The target was a YadA C-terminal domain-containing protein from Veillonella, possibly a single domain of the full protein. The site lay along a run of its β-strands, bordered by loops and a stretch of helix. All structures and binding outcomes described here came from computer modelling rather than measurement.

Target sequence: SNTAMAITNLQRESQRIGAQSAAMAALKPIQYDPLEPTQIMAGVGNYRGETAGALGIAHYTNENTMFHIGATIGNENNMVNAGVTHKFGSSAEKGAIPDRYKAGPISSIYVMQTEMSQLKKENTEQKEVIAAQQHRLSTMETENAQQKQQLDAQQKSIDELKAAVAALLARG

Starting binder: MNVQVQIFNADGEPLTLRELRKTYAVLAMIRRFLRRLLREAKGLTERDRRAIRRGIARATANMEETARQIAEKEAAQ

The binder's N-terminal strand paired with the target strand running from T38 to N46, extending the sheet through backbone hydrogen bonds. Along that strand, binder F8 reached the target's helical A22, A25 and A26. The binder's first helix lay across the sheet, covering target A42, V44, A52, L55 and I73, and met the target's turn at G49 and E50 with polar side chains. Every substitution below was in the binder.

The first variant combined F8N and E19Q, and its predicted affinity was much higher than the starting design's. In the strand, N8 gave up the phenylalanine's contacts with target A25 and A26, but kept the strand pairing and hydrogen-bonded to the backbone of target A22. In the helix, Q19 still lay against target G49, its hydrogen bond shifting from that backbone to E50's. Binder N9 gained a hydrogen bond to target N46, while binder K22 lost its salt bridge to target E50. Amides suit exposed backbone, and removing an acid near E50 may have eased repulsion, though neither substitution was tested alone. This variant became the current lead.

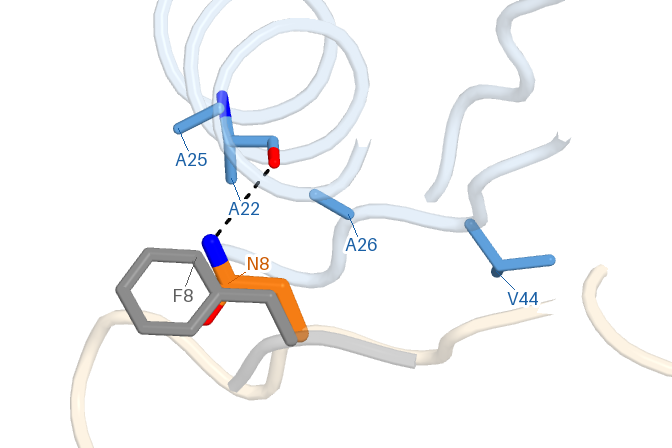
F8N beside target A22, A25, A26 and V44, with the old side chain in gray, the new one in orange and target residues in blue. In every panel, a dashed line is a polar contact in that particular model; some don't hold up in repeat predictions, and the text doesn't count them.

With L15P, the modelled interface deteriorated sharply. The leucine, in the loop before the first helix, had rested against target N46, and proline only grazed it. Lost cover over N46 and a stiffer loop were both plausible causes, and the leucine stayed.

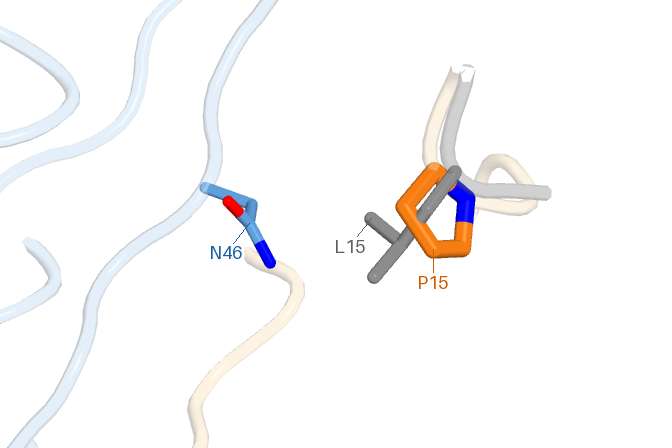
L15P next to target N46.

V26I came out ahead in the prediction and became the current lead. In the first helix, valine had touched target V44 and A52, whereas isoleucine lay across T51, A52 and G53. Binder K22 also gained a hydrogen bond to the backbone of target G74. Alanine and glycine leave a shallow hollow on a sheet, which the extra carbon probably filled more completely.

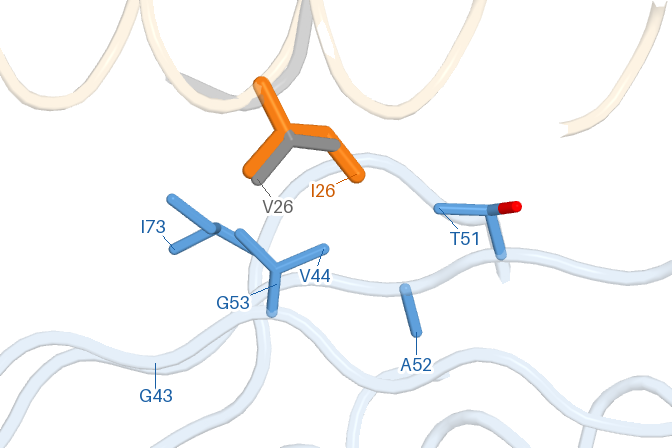
V26I among target G43, V44, T51, A52, G53 and I73.

Q6P fell far behind the current lead in the prediction and was dropped. The glutamine's backbone had paired with target A42 and V44. Proline, which has no amide hydrogen to donate, lost the A42 bond, and touching target A26 evidently did not compensate. Binder N2 also lost its backbone bond to target T38, suggesting that the disturbance spread along the strand.

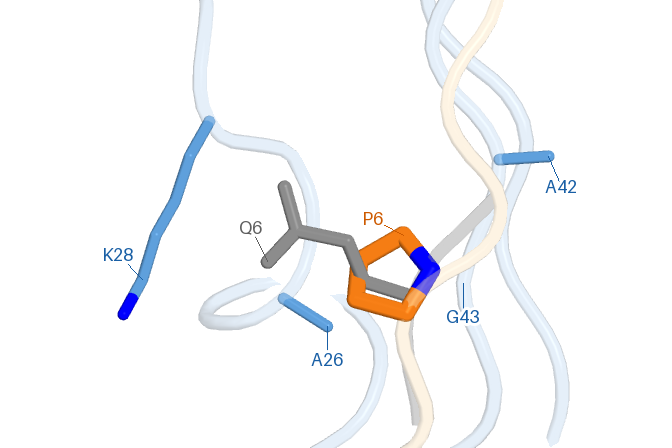
Q6P near target A26, K28, A42 and G43.

Next came M1L, A25R, N62M and E65D together, and the modelled interface improved. L1 kept the methionine's contact with target I40 and added T38, while the other three positions stayed clear of the target before and after. Binder V5 also settled against target A42, and binder K22 bonded to the backbone of target T51. Better packing at the strand's tip was a reasonable explanation, but indirect help from the helices could not be excluded. All four were carried into the current lead.

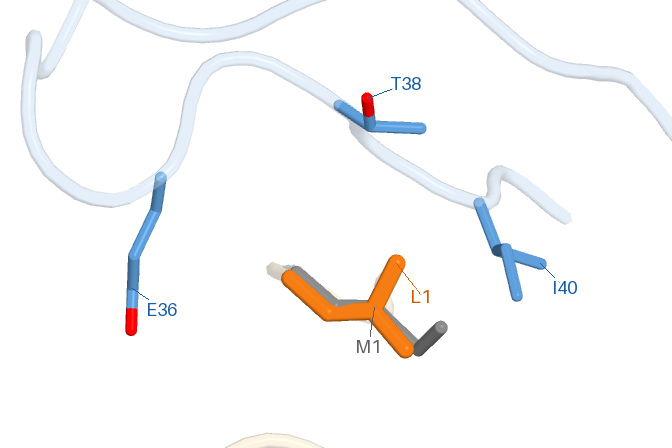
M1L beside target E36, T38 and I40.

R50A left predicted affinity essentially unchanged. Neither arginine nor alanine at this position in the second helix engaged the target consistently, and the current lead kept its arginine.

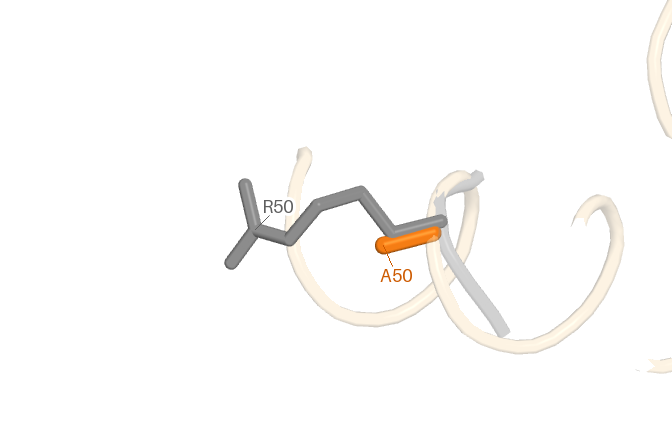
R50A, with no target residue near enough to be drawn.

For L1E, V5A, L15Y and I26Y, predicted affinity was far lower, and the set was discarded. The model could not place this binder reliably, so its new contacts were unknown. The original side chains had all been aliphatic, covering target T38 and I40, A42, N46, and T51 to G53, respectively. Adding charge, removing bulk or crowding the sheet could each have done the damage.

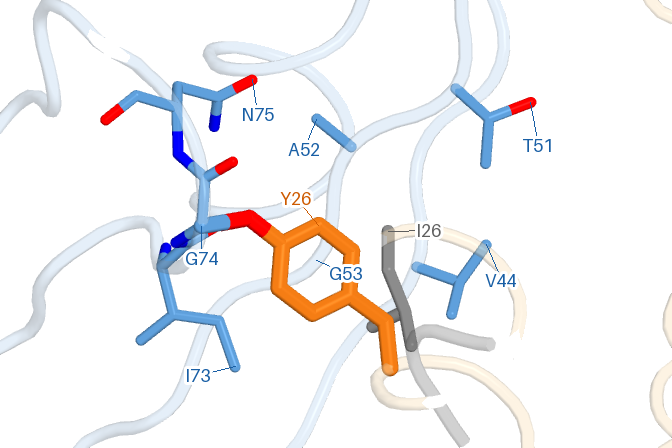
I26Y with target V44, T51, A52, G53, I73, G74 and N75.

A10Y, T23Y, F33W and R47I also came out far behind in the prediction, again without a trustworthy binding geometry. In the current lead, A10 paired with the backbone of target N46, T23 sat against target V44, F33 against target L55, and R47 against target E36. Larger aromatics may not have fitted a helix already lying close on the sheet, but no single cause could be identified.

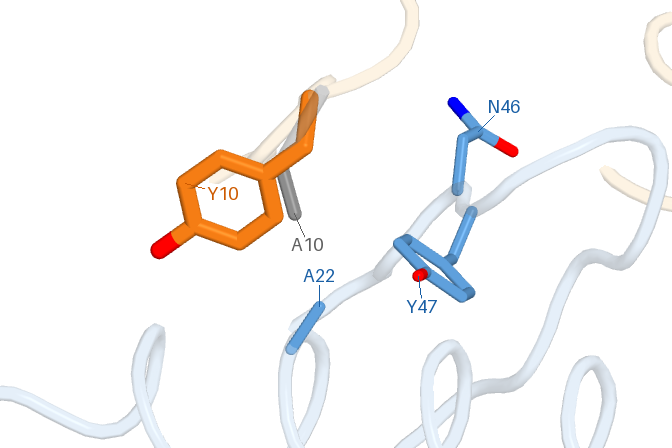
A10Y near target A22, N46 and Y47.

The combination of Q4K, A10L, F33L and R47F made the modelled interface much worse and was not kept. K4 preserved the strand pairing but traded the hydrogen bond to target Q39 for one to the K28 backbone. L10 reached target A22 and Y47, while binder N9 lost its bond to target N46. L33 scarcely reached target L55, and F47 no longer held target E36. The new contacts apparently could not offset these scattered losses.

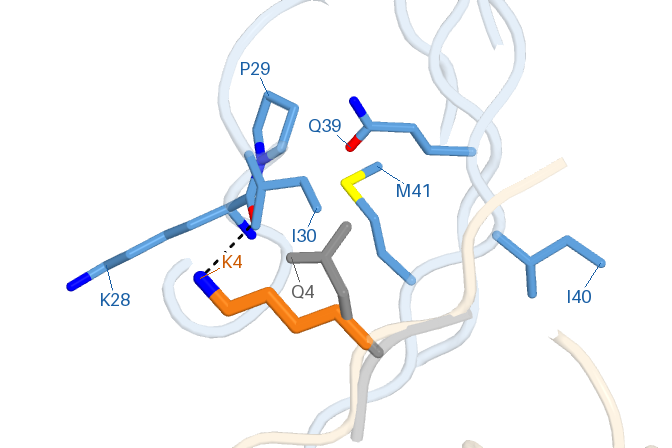
Q4K among target K28, P29, I30, Q39, I40 and M41.

With Q4M, N8M, N9F and I26S, predicted affinity dropped steeply and no dependable complex emerged. The three strand substitutions removed amides that had hydrogen-bonded to target Q39, A22 and N46, and serine put a small polar group where isoleucine had covered target T51 to G53. Reversing the polarity at all these positions probably mismatched the surface, and the current lead stood.

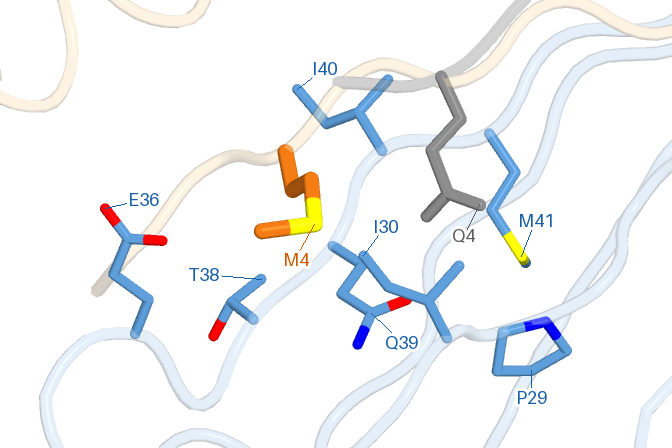
Q4M, laid onto the earlier design's pose, with target P29, I30, E36, T38, Q39, I40 and M41.

Q4L, R18E, L27F and L37A together trailed the current lead by a wide margin in the prediction. L4 nestled against target P29, I30 and M41 but could not hydrogen-bond to Q39. R18 had formed a salt bridge with target E50 and bonded to the G49 backbone; glutamate did neither, and E50 may have repelled it. F27 still touched target V44, as leucine had, while A37 lost a marginal contact with target I40. The lost polar bonds were likely contributors, though none was isolated.

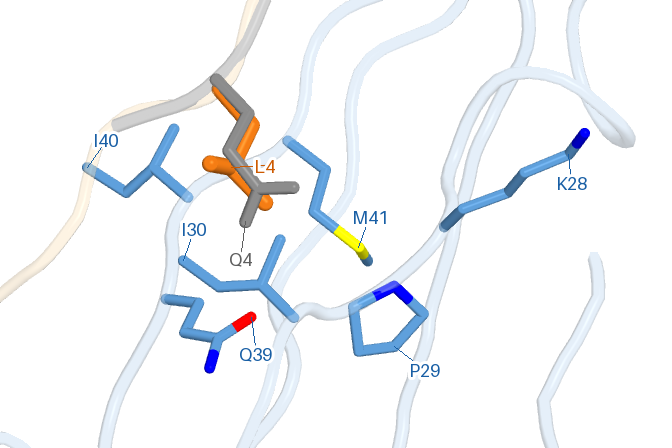
Q4L among target K28, P29, I30, Q39, I40 and M41.

Under I7F, L15A, I26F and I30T, the modelled interface deteriorated severely, leaving the binder's placement uncertain, and the set was rejected. Aromatic rings replaced the isoleucines over target V44 and T51 to G53, while smaller side chains replaced those covering target N46 and A42. The combination may have crowded some spots and left gaps at others.

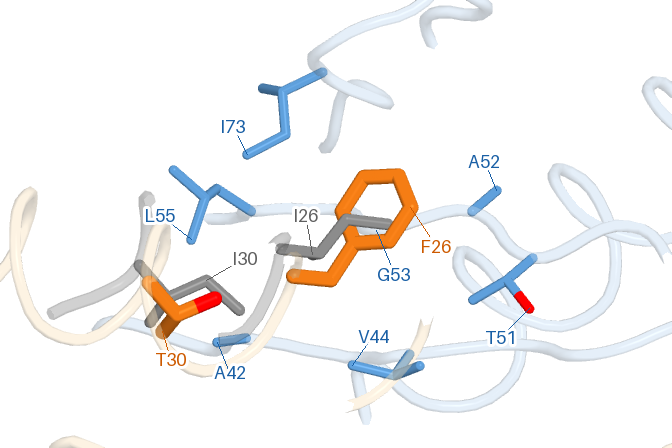
I26F and I30T over target A42, V44, T51, A52, G53, L55 and I73.

L1N, N8L, K22S and M29S gave much lower predicted affinity and no convincing pose, so the current lead remained. Leucine could not reproduce N8's side-chain bond to target A22. Serine was probably too short either to reach the target T51 and G74 backbones, as K22 had, or to cover target I73 and G74, as M29 had. Asparagine also offered target I40 less nonpolar surface than L1.

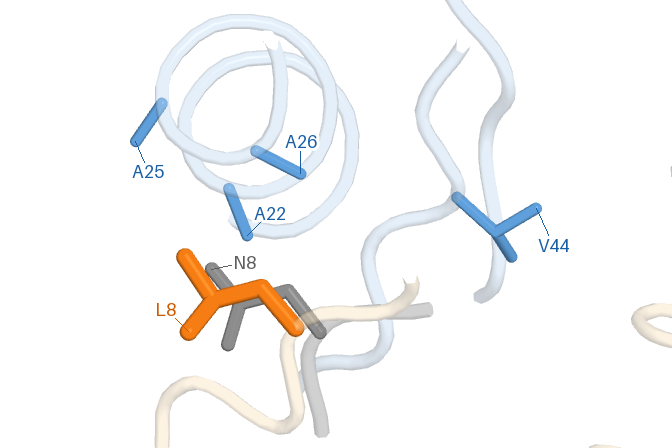
N8L beside target A22, A25, A26 and V44.

The pair D11G and I26T finished well behind in the prediction and was set aside. D11 had leaned on target Y47 and bonded to the R48 backbone, whereas glycine merely brushed target N46 and Y47. T26 touched target V44 instead of T51 to G53, and binder K22 lost its bond to target G74. That reversed the contact changes seen with V26I, although a looser loop could equally have contributed.

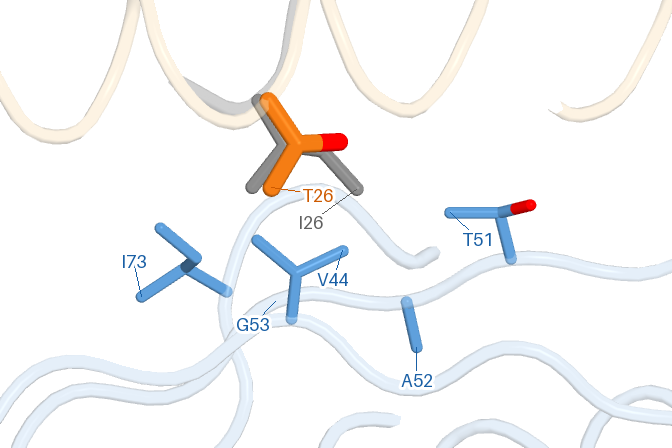
I26T among target V44, T51, A52, G53 and I73.

When V3A, Q4I, M29R and F33V were combined, predicted affinity was far lower, and none was retained. A3 nearly lost touch with target I40. I4 lay against target P29, I30, Q39 and M41, but without the Q39 hydrogen bond. R29 kept target I73 and lost G74, as did binder K22 its bond to that residue, while V33 still reached target L55. Thinner packing and lost hydrogen bonds plausibly outweighed the broader contact at position 4.

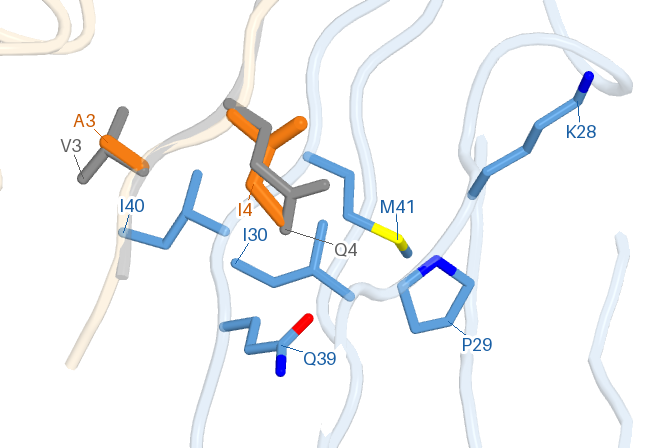
Q4I and V3A near target K28, P29, I30, Q39, I40 and M41.

L17E with L34F came out about level in the prediction and was not adopted. Both lay in the first helix, where neither leucine had engaged the target. E17 stayed clear as well, and F34 only skimmed target I40 and A42, consistent with positions peripheral to the interface.

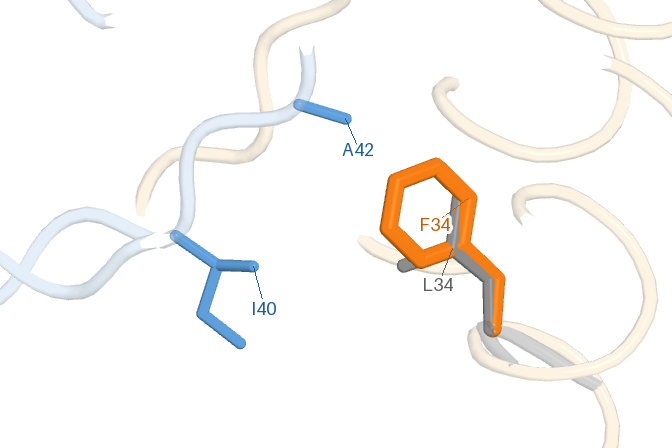
L34F near target I40 and A42.

The best design overall carried M1L, F8N, E19Q, A25R, V26I, N62M and E65D. Its interface was modelled with confidence, and its predicted affinity was much higher than the starting design's.

Final binder: LNVQVQINNADGEPLTLRQLRKTYRILAMIRRFLRRLLREAKGLTERDRRAIRRGIARATAMMEDTARQIAEKEAAQ

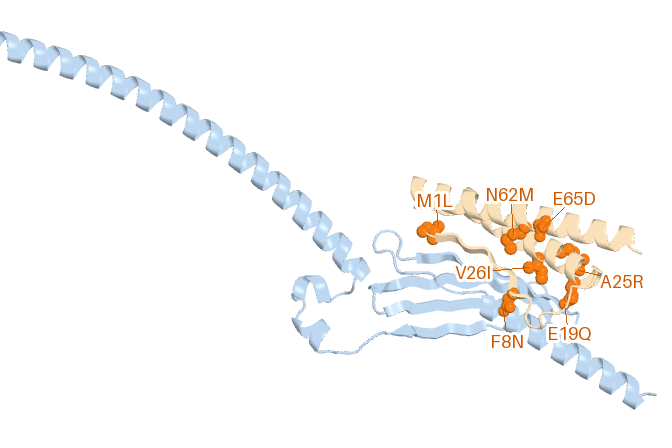
The whole final complex, with the target in pale blue, the binder in pale orange and the side chains that differ from the start as orange spheres.

The predictions favored, first, an unbroken binder strand paired with target T38 to N46, with aliphatic side chains at binder positions 1, 3, 5 and 7 over target I40, A42 and V44. Above the sheet, they favored isoleucine at binder position 26 over target T51 to G53, accompanied by binder T23, L27, M29, I30 and F33, with L15 covering target N46. Around the rim, the best design used hydrogen-bonding side chains: amides at binder positions 4, 8, 9 and 19, D11 by target R48, R18 by target E50, and K22 reaching the target backbone. Binder positions 17, 34 and 50 tolerated the changes tried.

Proline at binder position 6 or 15 was the clearest thing to avoid. Aromatic or small polar residues at position 26, and replacements for the rim's polar side chains, also accompanied large predicted losses, but only in combinations, so those warnings were less certain.